The target is a DinB family protein from Flavobacterium, and the binder is an antibody Fv. The binding site combines a pair of strands and the turn between them with a helix face and a nearby loop.

Target sequence: MHTLASQLIAEITAFERQFHEGHISGFEVKSGESIWSKKEILGHLIDSARYNLERFTEIQYAENPYTVRQYNQDKQVKANQYQQRESSELLLLWSALNRQIAFIMQCQTTETLALPLLLPDGTTSDLRFLMTDYIHHIQHHLIEIRK

Starting design: VH: QVQLQESGAELVRPGASVKLSCKASGYTYTDSAFNWVKQRPGQGLEWIGNIRLEHIRINYNQKFKDKATLTVDKSSNTAYIQLSSPTSEDSAVYYCTRNADGIQYWGQGTTLTVSA VL: DIQLTQSPALMSASPGEKVTMTCSASSSVLVIYWYQQKPRSSPKPWIYLTSNLASGVPARFSGSGSGTSYSLTISSMEAEDAATYYCQQHGVDGATFGGGTKLELK

Computed backbone of the complex, before any changes:
């Protein structure tokens, strides 16, 4: 689990550098009403961080099995108005949430990683899968932002 | 309402590769997997494998690892199963399934017949 | 891999009888799903997350169990309940079906 936390910190640090150095082209460009800009994709990653930070903490004291709540990605991005927010403040928020997530990941034991859960579709899983999947989700969307 | 539309029945000769499809509509949770299930006449259900759209994660039942290839077209929300070198043992109904809100939804099934 | 063993493989019941069938897992599972299948039809969701009835399932059906031992019960058999019932476990890395219990009207 320390490896996953280190991977997350590396992703944060690399993206902060790329953003600060101006290596993200067209970050605020919105090509259509129903198409997320790169800025809105970062906003979605903020939403994901908020929901997953709650999941990673609640499972540790919830009654078994913990049920992962689904959220509406499009409605969350729209309601949060990310396109209208200052980009540097979005980066700061995303970074802060994920640094806390990385710390929580470092705190896990073999026992807590095995805590059972139900995904929104009813599929059974555990905390190890949820944390691993979270990092893959970040990597997937960061590729989209870097294009 | 979740709906799964499978491709039509297929009649193939042994060894002629075949590809079946399953188009999903009405979903509210996009990261659930497509599953494929085989049922021979008068037999039980066998899970073949699954494929997730968001993370390109594919899992196979070991029995089918060298027989089936799962792919997905995310833009059309369509899953595919390709069966290599079909034999009479592959004659069966093939179902696709997806989960939404804890319920597993089933397609109508595609009958594959491999003739001698 | 988790194996599911359903018992009995075949049973019959008269109208009004209580019916109970079981699904045993080779190792502990979190929840079990149940499906009803009639001849020439696709399986239908029947019970999900161990004890919840799918839409349209009559209240005479119930599901219970935990760990390695699960059951489906019909409080009072009706002719339309004759079918094959399958249990399933479904994790992110794969799924397993039981062999089925065929329920016939006596």
């Amino acid at each position: 689990m320390h490896t996953l936390a280190s991977q997350l910190i590396a992703e944060i640090t690399a993206f902060e550098r790329q953003f600060h150095e101006g290596h993200i082209s067209g970050f605020e460009v919105k090509s259509g009403e129903s198409i997320w800009s790169k800025k809105e994709i970062l906003g979605h990653l903020i939403d994901s961080a908020r929901y997953n930070l709650e999941r990673f903490t609640e499972i540790q004291y919830a009654e078994n099995p913990y049920t992962v709540r689904q959220y509406n990605q499009d409605k969350q991005v729209k309601a949060n108005q990310y396109q209208q927010r200052e980009s540097s403040e979005l980066l700061l928020l995303w970074s802060a949430l994920n640094r806390q997530i990385a710390f929580i990941m470092q705190c896990q034991t073999t026992e807590t990683l095995a805590l059972p859960l139900l995904l929104p579709d009813g599929t059974t899983s555990d905390l190890r899968f949820l944390m691993t999947d979270y990092i893959h989700h970040i990597q997937h969307h960061l590729i989209e932002i870097r294009k | 309402q979740v709906q799964l539309q499978e491709s039509g029945a297929e009649l193939v000769r042994p060894g002629a590769s075949v590809k079946l499809s399953c188009k999903a509509s009405g979903y509210t949770y996009t990261d659930s997997a497509f599953n494929w299930v085989k049922q021979r006449p008068g037999q039980g259900l066998e899970w073949i494998g699954n494929i997730r759209l968001e993370h390109i994660r594919i899992n196979y039942n070991q029995k089918f690892k060298d027989k089936a290839t799962l792919t997905v077209d995310k833009s059309s929300n369509t899953a595919y199963i390709q069966l290599s070198s079909p034999t009479s043992e592959d004659s069966a109904v093939y179902y696709c399934t997806r989960n939404a809100d804890g319920i597993q939804y089933w397609g109508q099934g595609t009958t594959l017949t491999v003739s001698a | 891999d988790i194996q599911l063993t359903q018992s009995p493989a075949l049973m019959s019941a008269s109208p009004g009888e209580k019916v109970t069938m079981t699904c045993s897992a080779s190792s502990s599972v979190l929840v079990i799903y149940w499906y009803q299948q009639k001849p020439r039809s696709s399986p239908k969701p029947w019970i999900y997350l161990t004890s919840n009835l799918a839409s349209g399932v009559p209240a005479r059906f119930s599901g219970s169990g935990s760990g390695t031992s699960y059951s489906l019960t019909i409080s009072s058999m009706e002719a339309e309940d004759a079918a094959t019932y399958y249990c399933q476990q479904h994790g992110v890395d794969g799924a397993t079906f039981g062999g089925g219990t065929k329920l016939e009207l006596k």

Numbering runs sequentially along each chain rather than following an antibody scheme. Binder residues are marked VH or VL, and all others belong to the target. The strands and turn span Pro116 to Ser125, and the helix face runs from Phe129 to His140. All structures and outcomes here are computed predictions, and real binding may differ.

Round 1 pairs VH p.Tyr29Phe with VL p.Leu30Ile. The tyrosine rests on Gln70 and Pro120, and the leucine on Pro65, Pro116, Leu118 and Thr124. The predicted outcome for target engagement is essentially no change, so the starting design remains the current lead. VH Phe29 loses Pro120 and VL Ile30 loses Leu118, but these similar side chains apparently preserve enough packing.

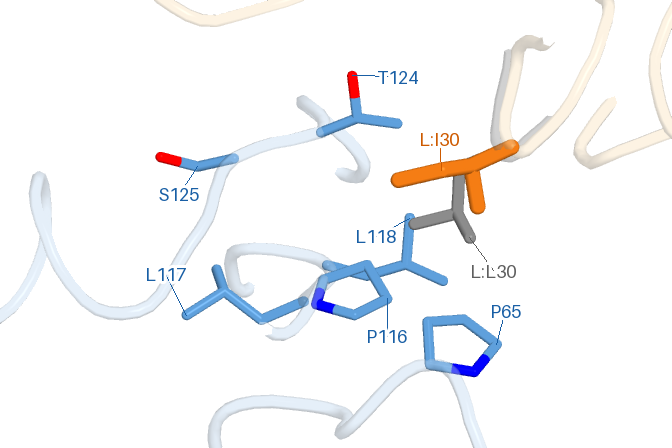
VL p.Leu30Ile, with the old side chain gray, the new one orange, and target residues including Pro65, Pro116 and Thr124 blue. These views use one predicted model apiece and draw its polar contacts as dashes; only those that persist from model to model count as bonds in the text.

Round 2 combines VH p.Arg52Lys, VH p.Ile103Arg and VL p.Val92Gly. VH Arg52 grazes Leu119, and VH Ile103 has no stable contact. The valine packs against Thr123, Ser125 and Phe129 and shares a backbone hydrogen bond with Thr124. With these mutations included, the binder is expected to fall far short of the current lead. It can no longer be placed reliably on the target. Glycine may remove packing and loosen the backbone pairing, though its share is not isolated.

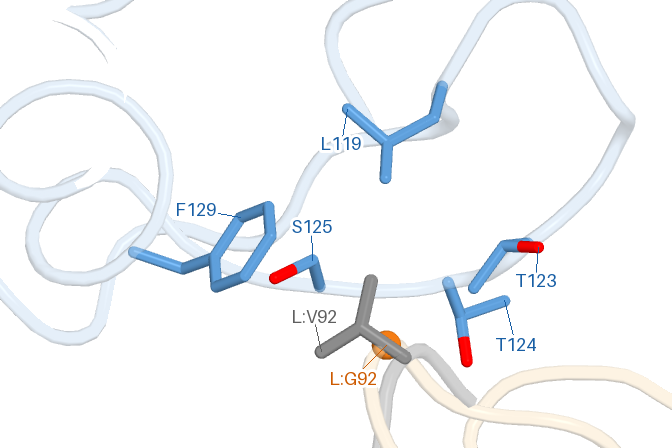
VL p.Val92Gly with target Thr123, Thr124, Ser125 and Phe129.

Round 3 tries VH p.Ala33Tyr, VH p.His55Tyr and VL p.Gly91Thr. The old contacts are all glancing: alanine with Asp121, histidine with Asp133, His136 and His137, and glycine with Thr123 and Thr124. The predicted change in binding is an increase, and all three are carried forward. VH Tyr55 hydrogen-bonds to Asp133 and lies against it, His137 and His140, while VH Arg52 gains a salt bridge to Asp133. VH Tyr33 has no steady partner, and VL Thr91 stays marginal. Fuller contact with the helix is a plausible reason, but no single mutation can take the credit.

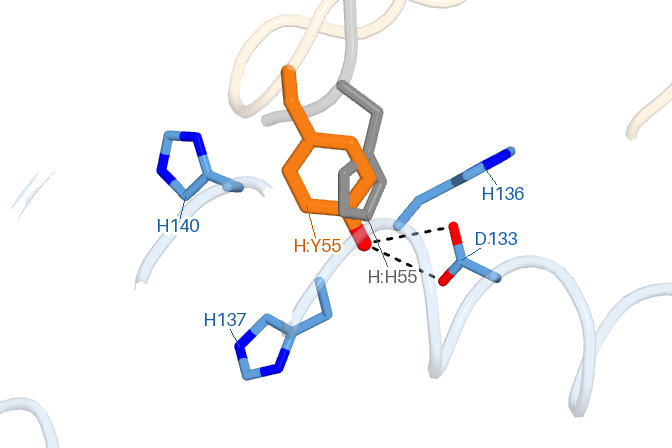
VH p.His55Tyr with target Asp133, His136, His137 and His140.

Round 4 makes VH p.Tyr55Leu, replacing the ring that sits on Asp133, His137 and His140. This is flagged as probably indistinguishable from the current lead in modelled binding, and is not kept. Leucine gives up the hydrogen bond but covers His136, His137 and His140, suggesting that nonpolar bulk against the histidines can suffice. VL His90 also adds contacts with Gly122 and Thr123.

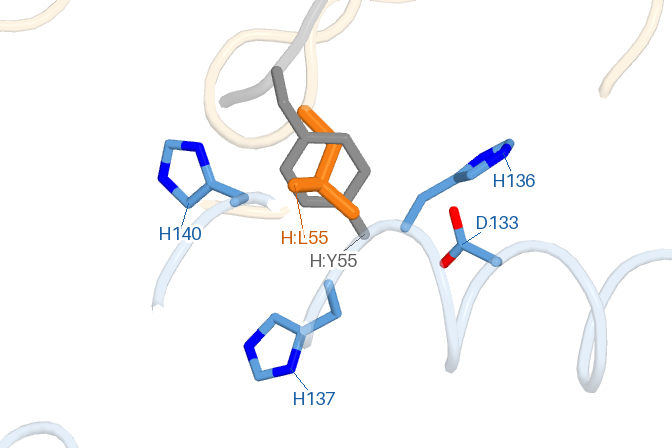
VH p.Tyr55Leu with target Asp133, His136, His137 and His140.

Round 5 brings VH p.Tyr29Ser, VL p.Leu30Ala and VL p.Thr91Gly. The tyrosine touches Gln70, the leucine covers Pro65, Pro116 and Thr124, and the threonine skims Thr123 and Thr124. Taken together, the mutations appear to disfavor predicted binding and are dropped. VH Ser29 hardly reaches Gln70, VL Ala30 retains only Pro65, and VL Gly91 remains peripheral. Lost packing probably outweighs a new hydrogen bond from VH Ser32 to Asp121.

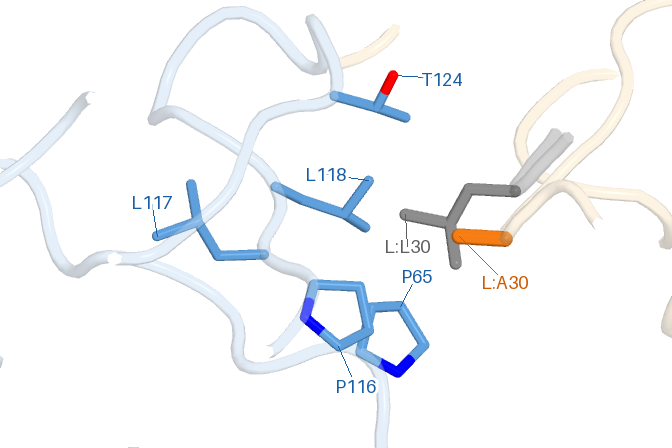
VL p.Leu30Ala with target Pro65, Pro116 and Thr124.

Round 6 tests VH p.Tyr29Pro, VH p.Arg57Asn and VH p.Gly102Ser. The tyrosine rests on Gln70, the arginine brushes Phe129, and the glycine makes a backbone hydrogen bond with Asp121. The computed outcome for engagement is about the same, and the current lead stands. VH Pro29 and VH Ser102 make only faint contact, and VH Asn57 none that lasts. New packing by VH Tyr55 on His136, and by VL Tyr33 and VL His90 on Gly122, may compensate.

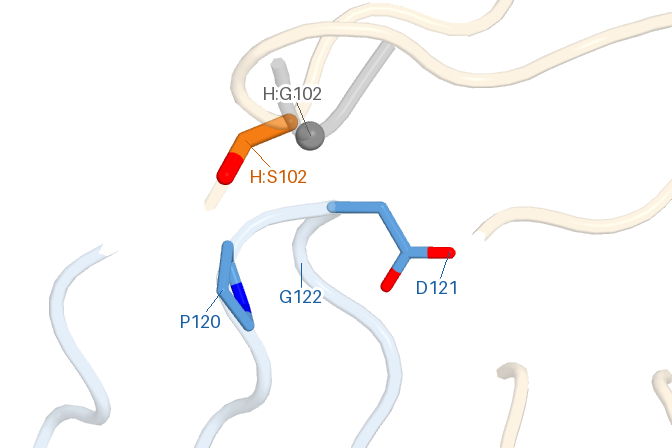
VH p.Gly102Ser with target Pro120, Asp121 and Gly122.

Round 7 combines VH p.Tyr55Ala, VH p.Asn99Asp and VL p.Leu49Ala. The old residues lie against the helix, Asp121 and Leu118, respectively. As long as this set is included, the binder is predicted to underperform the current lead by a wide margin. The pose shifts, VH Ala55 leaves the helix, VL Ala49 scarcely meets Leu118, and VH Asp99 puts a negative charge beside Asp121. Repulsion and lost packing could both contribute, despite new contacts elsewhere with His140, Gln70 and Gly122.

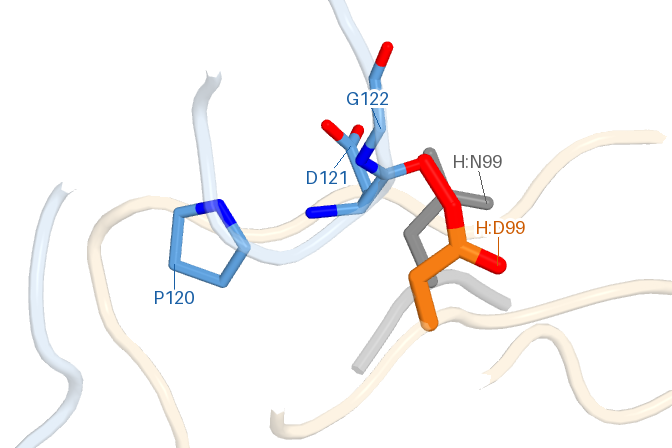
VH p.Asn99Asp with target Pro120, Asp121 and Gly122, the old binder overlaid on the new pose.

Round 8 introduces VH p.Ser32Thr, VH p.Gly102Ser and VL p.Tyr33Asp. VH Ser32 grazes Asp121, while the glycine and tyrosine hydrogen-bond to the backbones of Asp121 and Gly122, respectively. The predicted change in binding is negligible, and none is kept. Both bonds disappear, but VH Thr32 packs against Asp121 and hydrogen-bonds to it, and VH Tyr55 reaches His136. The gains and losses may cancel.

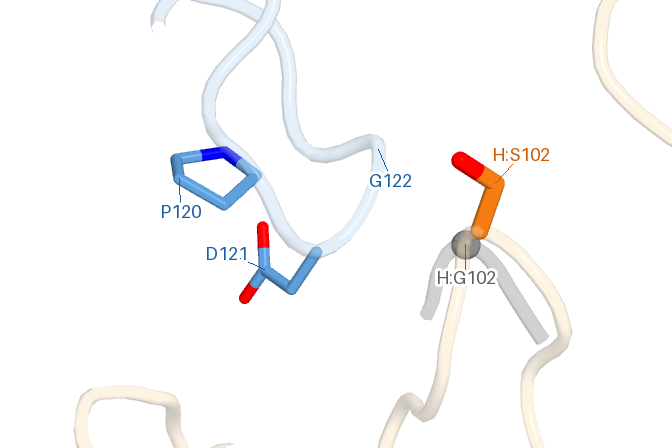
VH p.Gly102Ser with target residues Pro120 to Gly122.

Round 9 makes VH p.Arg52Asn at the arginine that forms a salt bridge with Asp133. The prediction flags it as probably looser than the current lead, so arginine stays. The shorter, neutral asparagine finds no lasting contact. The charge pair therefore seems to matter more than the packing that VL Tyr33 and VL His90 gain on Gly122.

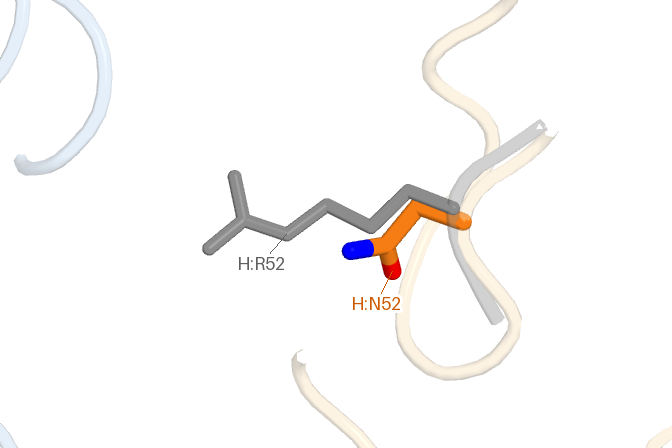
VH p.Arg52Asn, the old binder overlaid on the new pose, with no target residue near enough to draw.

Round 10 tries VH p.Tyr55Arg, again at the ring touching Asp133, His137 and His140. On its own, the mutation appears binding-neutral in the prediction and is not adopted. Arginine forms a salt bridge with Asp133 and still covers both histidines, while VH Asn99 gains a hydrogen bond to Thr123. As with leucine, reaching the histidines seems more important than the particular chemistry.

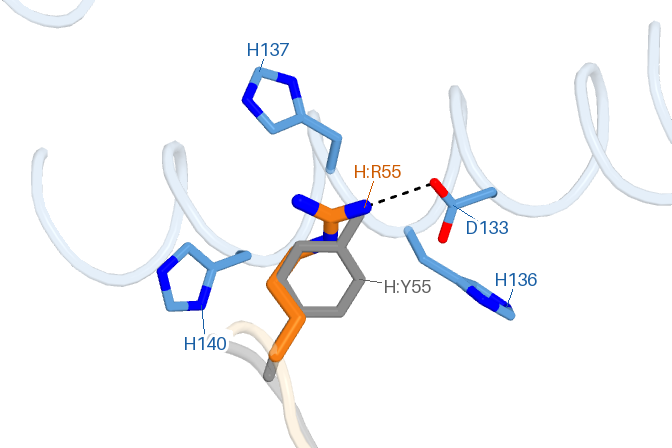
VH p.Tyr55Arg with target Asp133, His137 and His140.

Round 11 tests VL p.Tyr33Asn, where the tyrosine hydrogen-bonds to the Gly122 backbone. The predicted outcome for engagement is an improvement, and this becomes the current lead. Asparagine has no stable target contact, and VL His90 loses a hydrogen bond to Thr124. The contacts do not explain the gain.

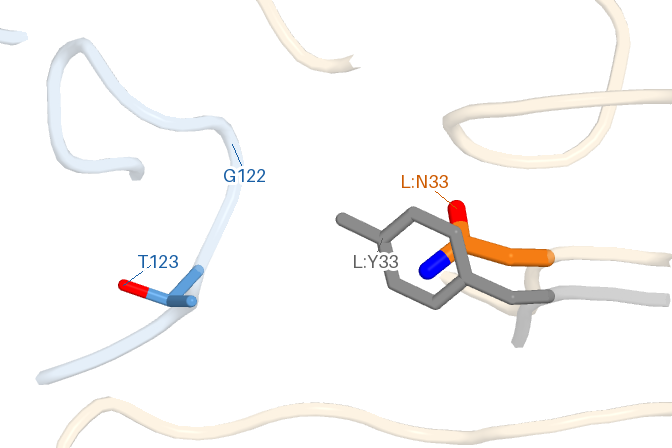
VL p.Tyr33Asn with target Gly122 and Thr123.

Round 12 pairs VH p.Tyr55Gly with VL p.Val92Leu. The tyrosine bonds to Asp133 and covers His137 and His140. The valine sits among Leu119, Ser125 and Phe129, its backbone paired with Thr124. With both mutations present, the binder is expected to trail the current lead badly. No dependable binding arrangement emerges. Glycine strips away a side chain facing the helix, and leucine may fit poorly in the valine's space, so either or both could be responsible.

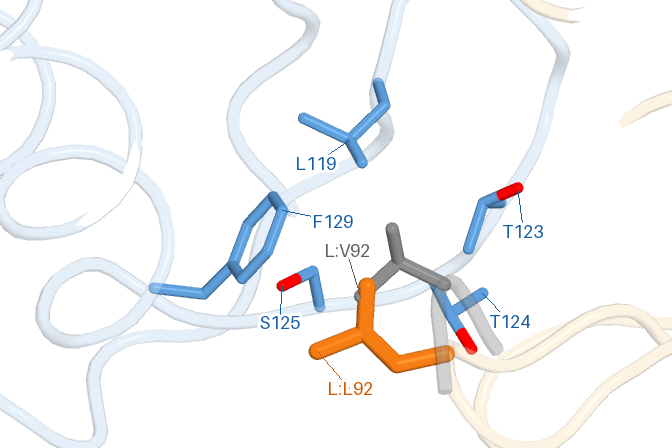
VL p.Val92Leu with target Leu119, Thr124, Ser125 and Phe129.

Round 13 makes VH p.Tyr33Phe at a ring that now lightly touches Asp121 and Phe129. The computed change in binding is a decrease, so tyrosine stays. Phenylalanine holds no steady contact, packing on Thr123 passes from VL His90 to VL Val92, and VL His90 regains its bond to Thr124. The hydroxyl seems useful, although the contacts do not show why.

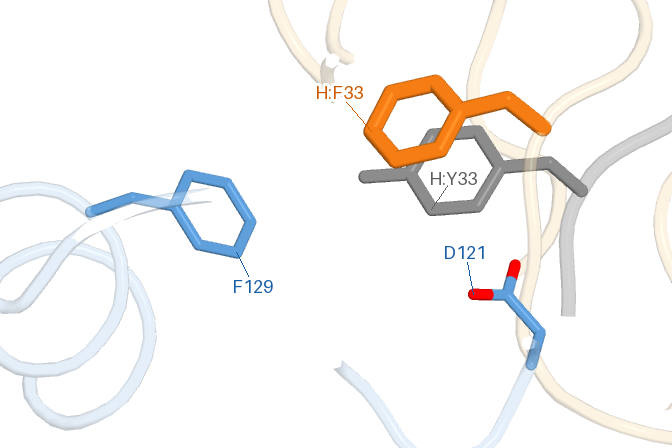
VH p.Tyr33Phe with target Asp121 and Phe129.

Round 14 tries VL p.Leu30Ile alone, at the leucine covering Pro65, Pro116 and Thr124. Its modelled binding is probably indistinguishable from that of the current lead, which is retained. Isoleucine meets the same residues, suggesting that this proline-lined patch accepts either branching pattern.

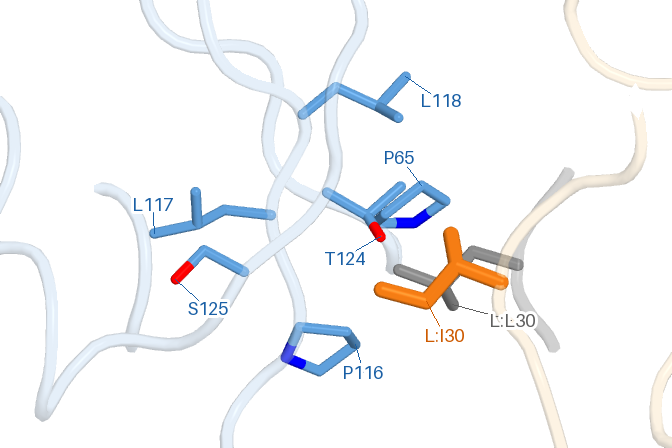
VL p.Leu30Ile with target Pro65, Pro116 and Thr124.

Round 15 combines VH p.Asp31Ser and VH p.Gly102Tyr. The aspartate has no stable partner, and the glycine now only skims Pro120, Asp121 and Gly122. Taken as a pair, the mutations appear to favor predicted binding, and both join the current lead. VH Tyr102 lies against Leu118, Pro120 and Gly122, while VH Ser31 makes no steady contact. VL Leu49 picks up Leu118, and VH Tyr29 releases Gln70. An aromatic ring covering this largely nonpolar surface is a likely reason, though removing a negative charge may also help.

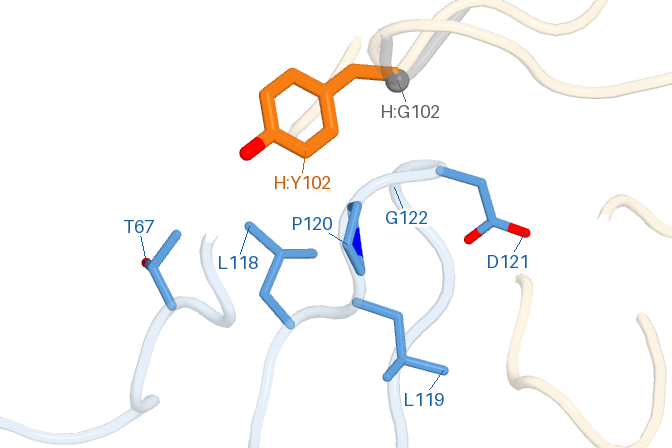
VH p.Gly102Tyr with target Leu118, Pro120, Asp121 and Gly122.

Round 16 applies VH p.Ser31Asp, VH p.Arg57Lys and VH p.Tyr102Ala. The serine has no steady contact, the arginine leans on Phe129, and the tyrosine covers Leu118, Pro120 and Gly122. The predicted outcome for engagement is a loss, and the set is discarded. VH Asp31 sits near the like-charged Asp133, VH Lys57 loses Phe129, and VH Ala102 trades the ring's packing for a backbone hydrogen bond with Asp121. VH Tyr55 also stops packing against Asp133. Repulsion and reduced packing may share the blame.

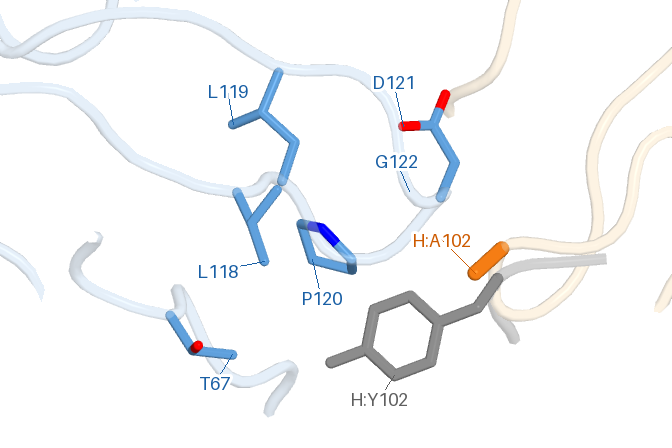
VH p.Tyr102Ala with target Leu118, Pro120, Asp121 and Gly122.

The best design overall comes from round 15. It has a confidently modelled interface and is predicted to bind far better than the start. It carries p.Asp31Ser, p.Ala33Tyr, p.His55Tyr and p.Gly102Tyr in VH, and p.Tyr33Asn and p.Gly91Thr in VL.

Final design: VH: QVQLQESGAELVRPGASVKLSCKASGYTYTSSYFNWVKQRPGQGLEWIGNIRLEYIRINYNQKFKDKATLTVDKSSNTAYIQLSSPTSEDSAVYYCTRNADYIQYWGQGTTLTVSA VL: DIQLTQSPALMSASPGEKVTMTCSASSSVLVINWYQQKPRSSPKPWIYLTSNLASGVPARFSGSGSGTSYSLTISSMEAEDAATYYCQQHTVDGATFGGGTKLELK

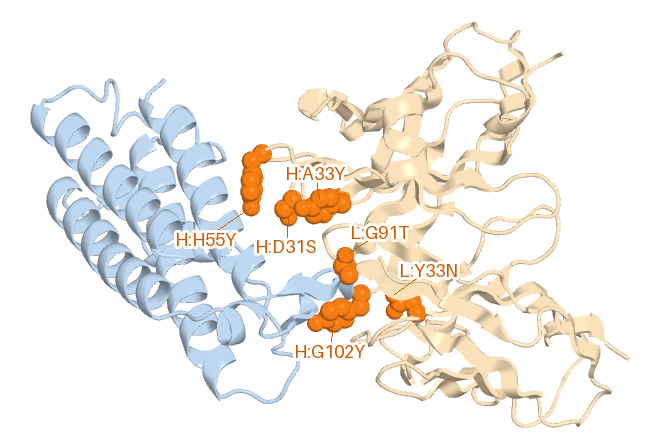
The whole final complex, with the target pale blue, the binder pale orange, and side chains that differ from the start as orange spheres.

The predictions favor a binder that holds both the helix and the strands. On the helix, they favor arginine at VH 52 to pair with Asp133, and a sizeable side chain at VH 55 to cover His137 and His140. Tyrosine, leucine and arginine serve about equally there. VH Arg57 adds packing on Phe129, though its value is never tested alone.

Along the strands and turn, the favored arrangement has VL His90 and VL Val92 bonding backbone to backbone with Thr124, leucine or isoleucine at VL 30, and VL Leu49 on Leu118. A neutral VH Asn99 meets Asp121, and an aromatic VH Tyr102 covers Leu118 and Pro120. VH Tyr33 and VL Asn33 are also preferred, for reasons the contacts leave unclear.

The predictions argue against acidic side chains near Asp121 or Asp133, cutting the main packing residues down to alanine or glycine, and resizing VL Val92. These cautions come from combined mutations, so each is less certain than the preference for VH Arg52.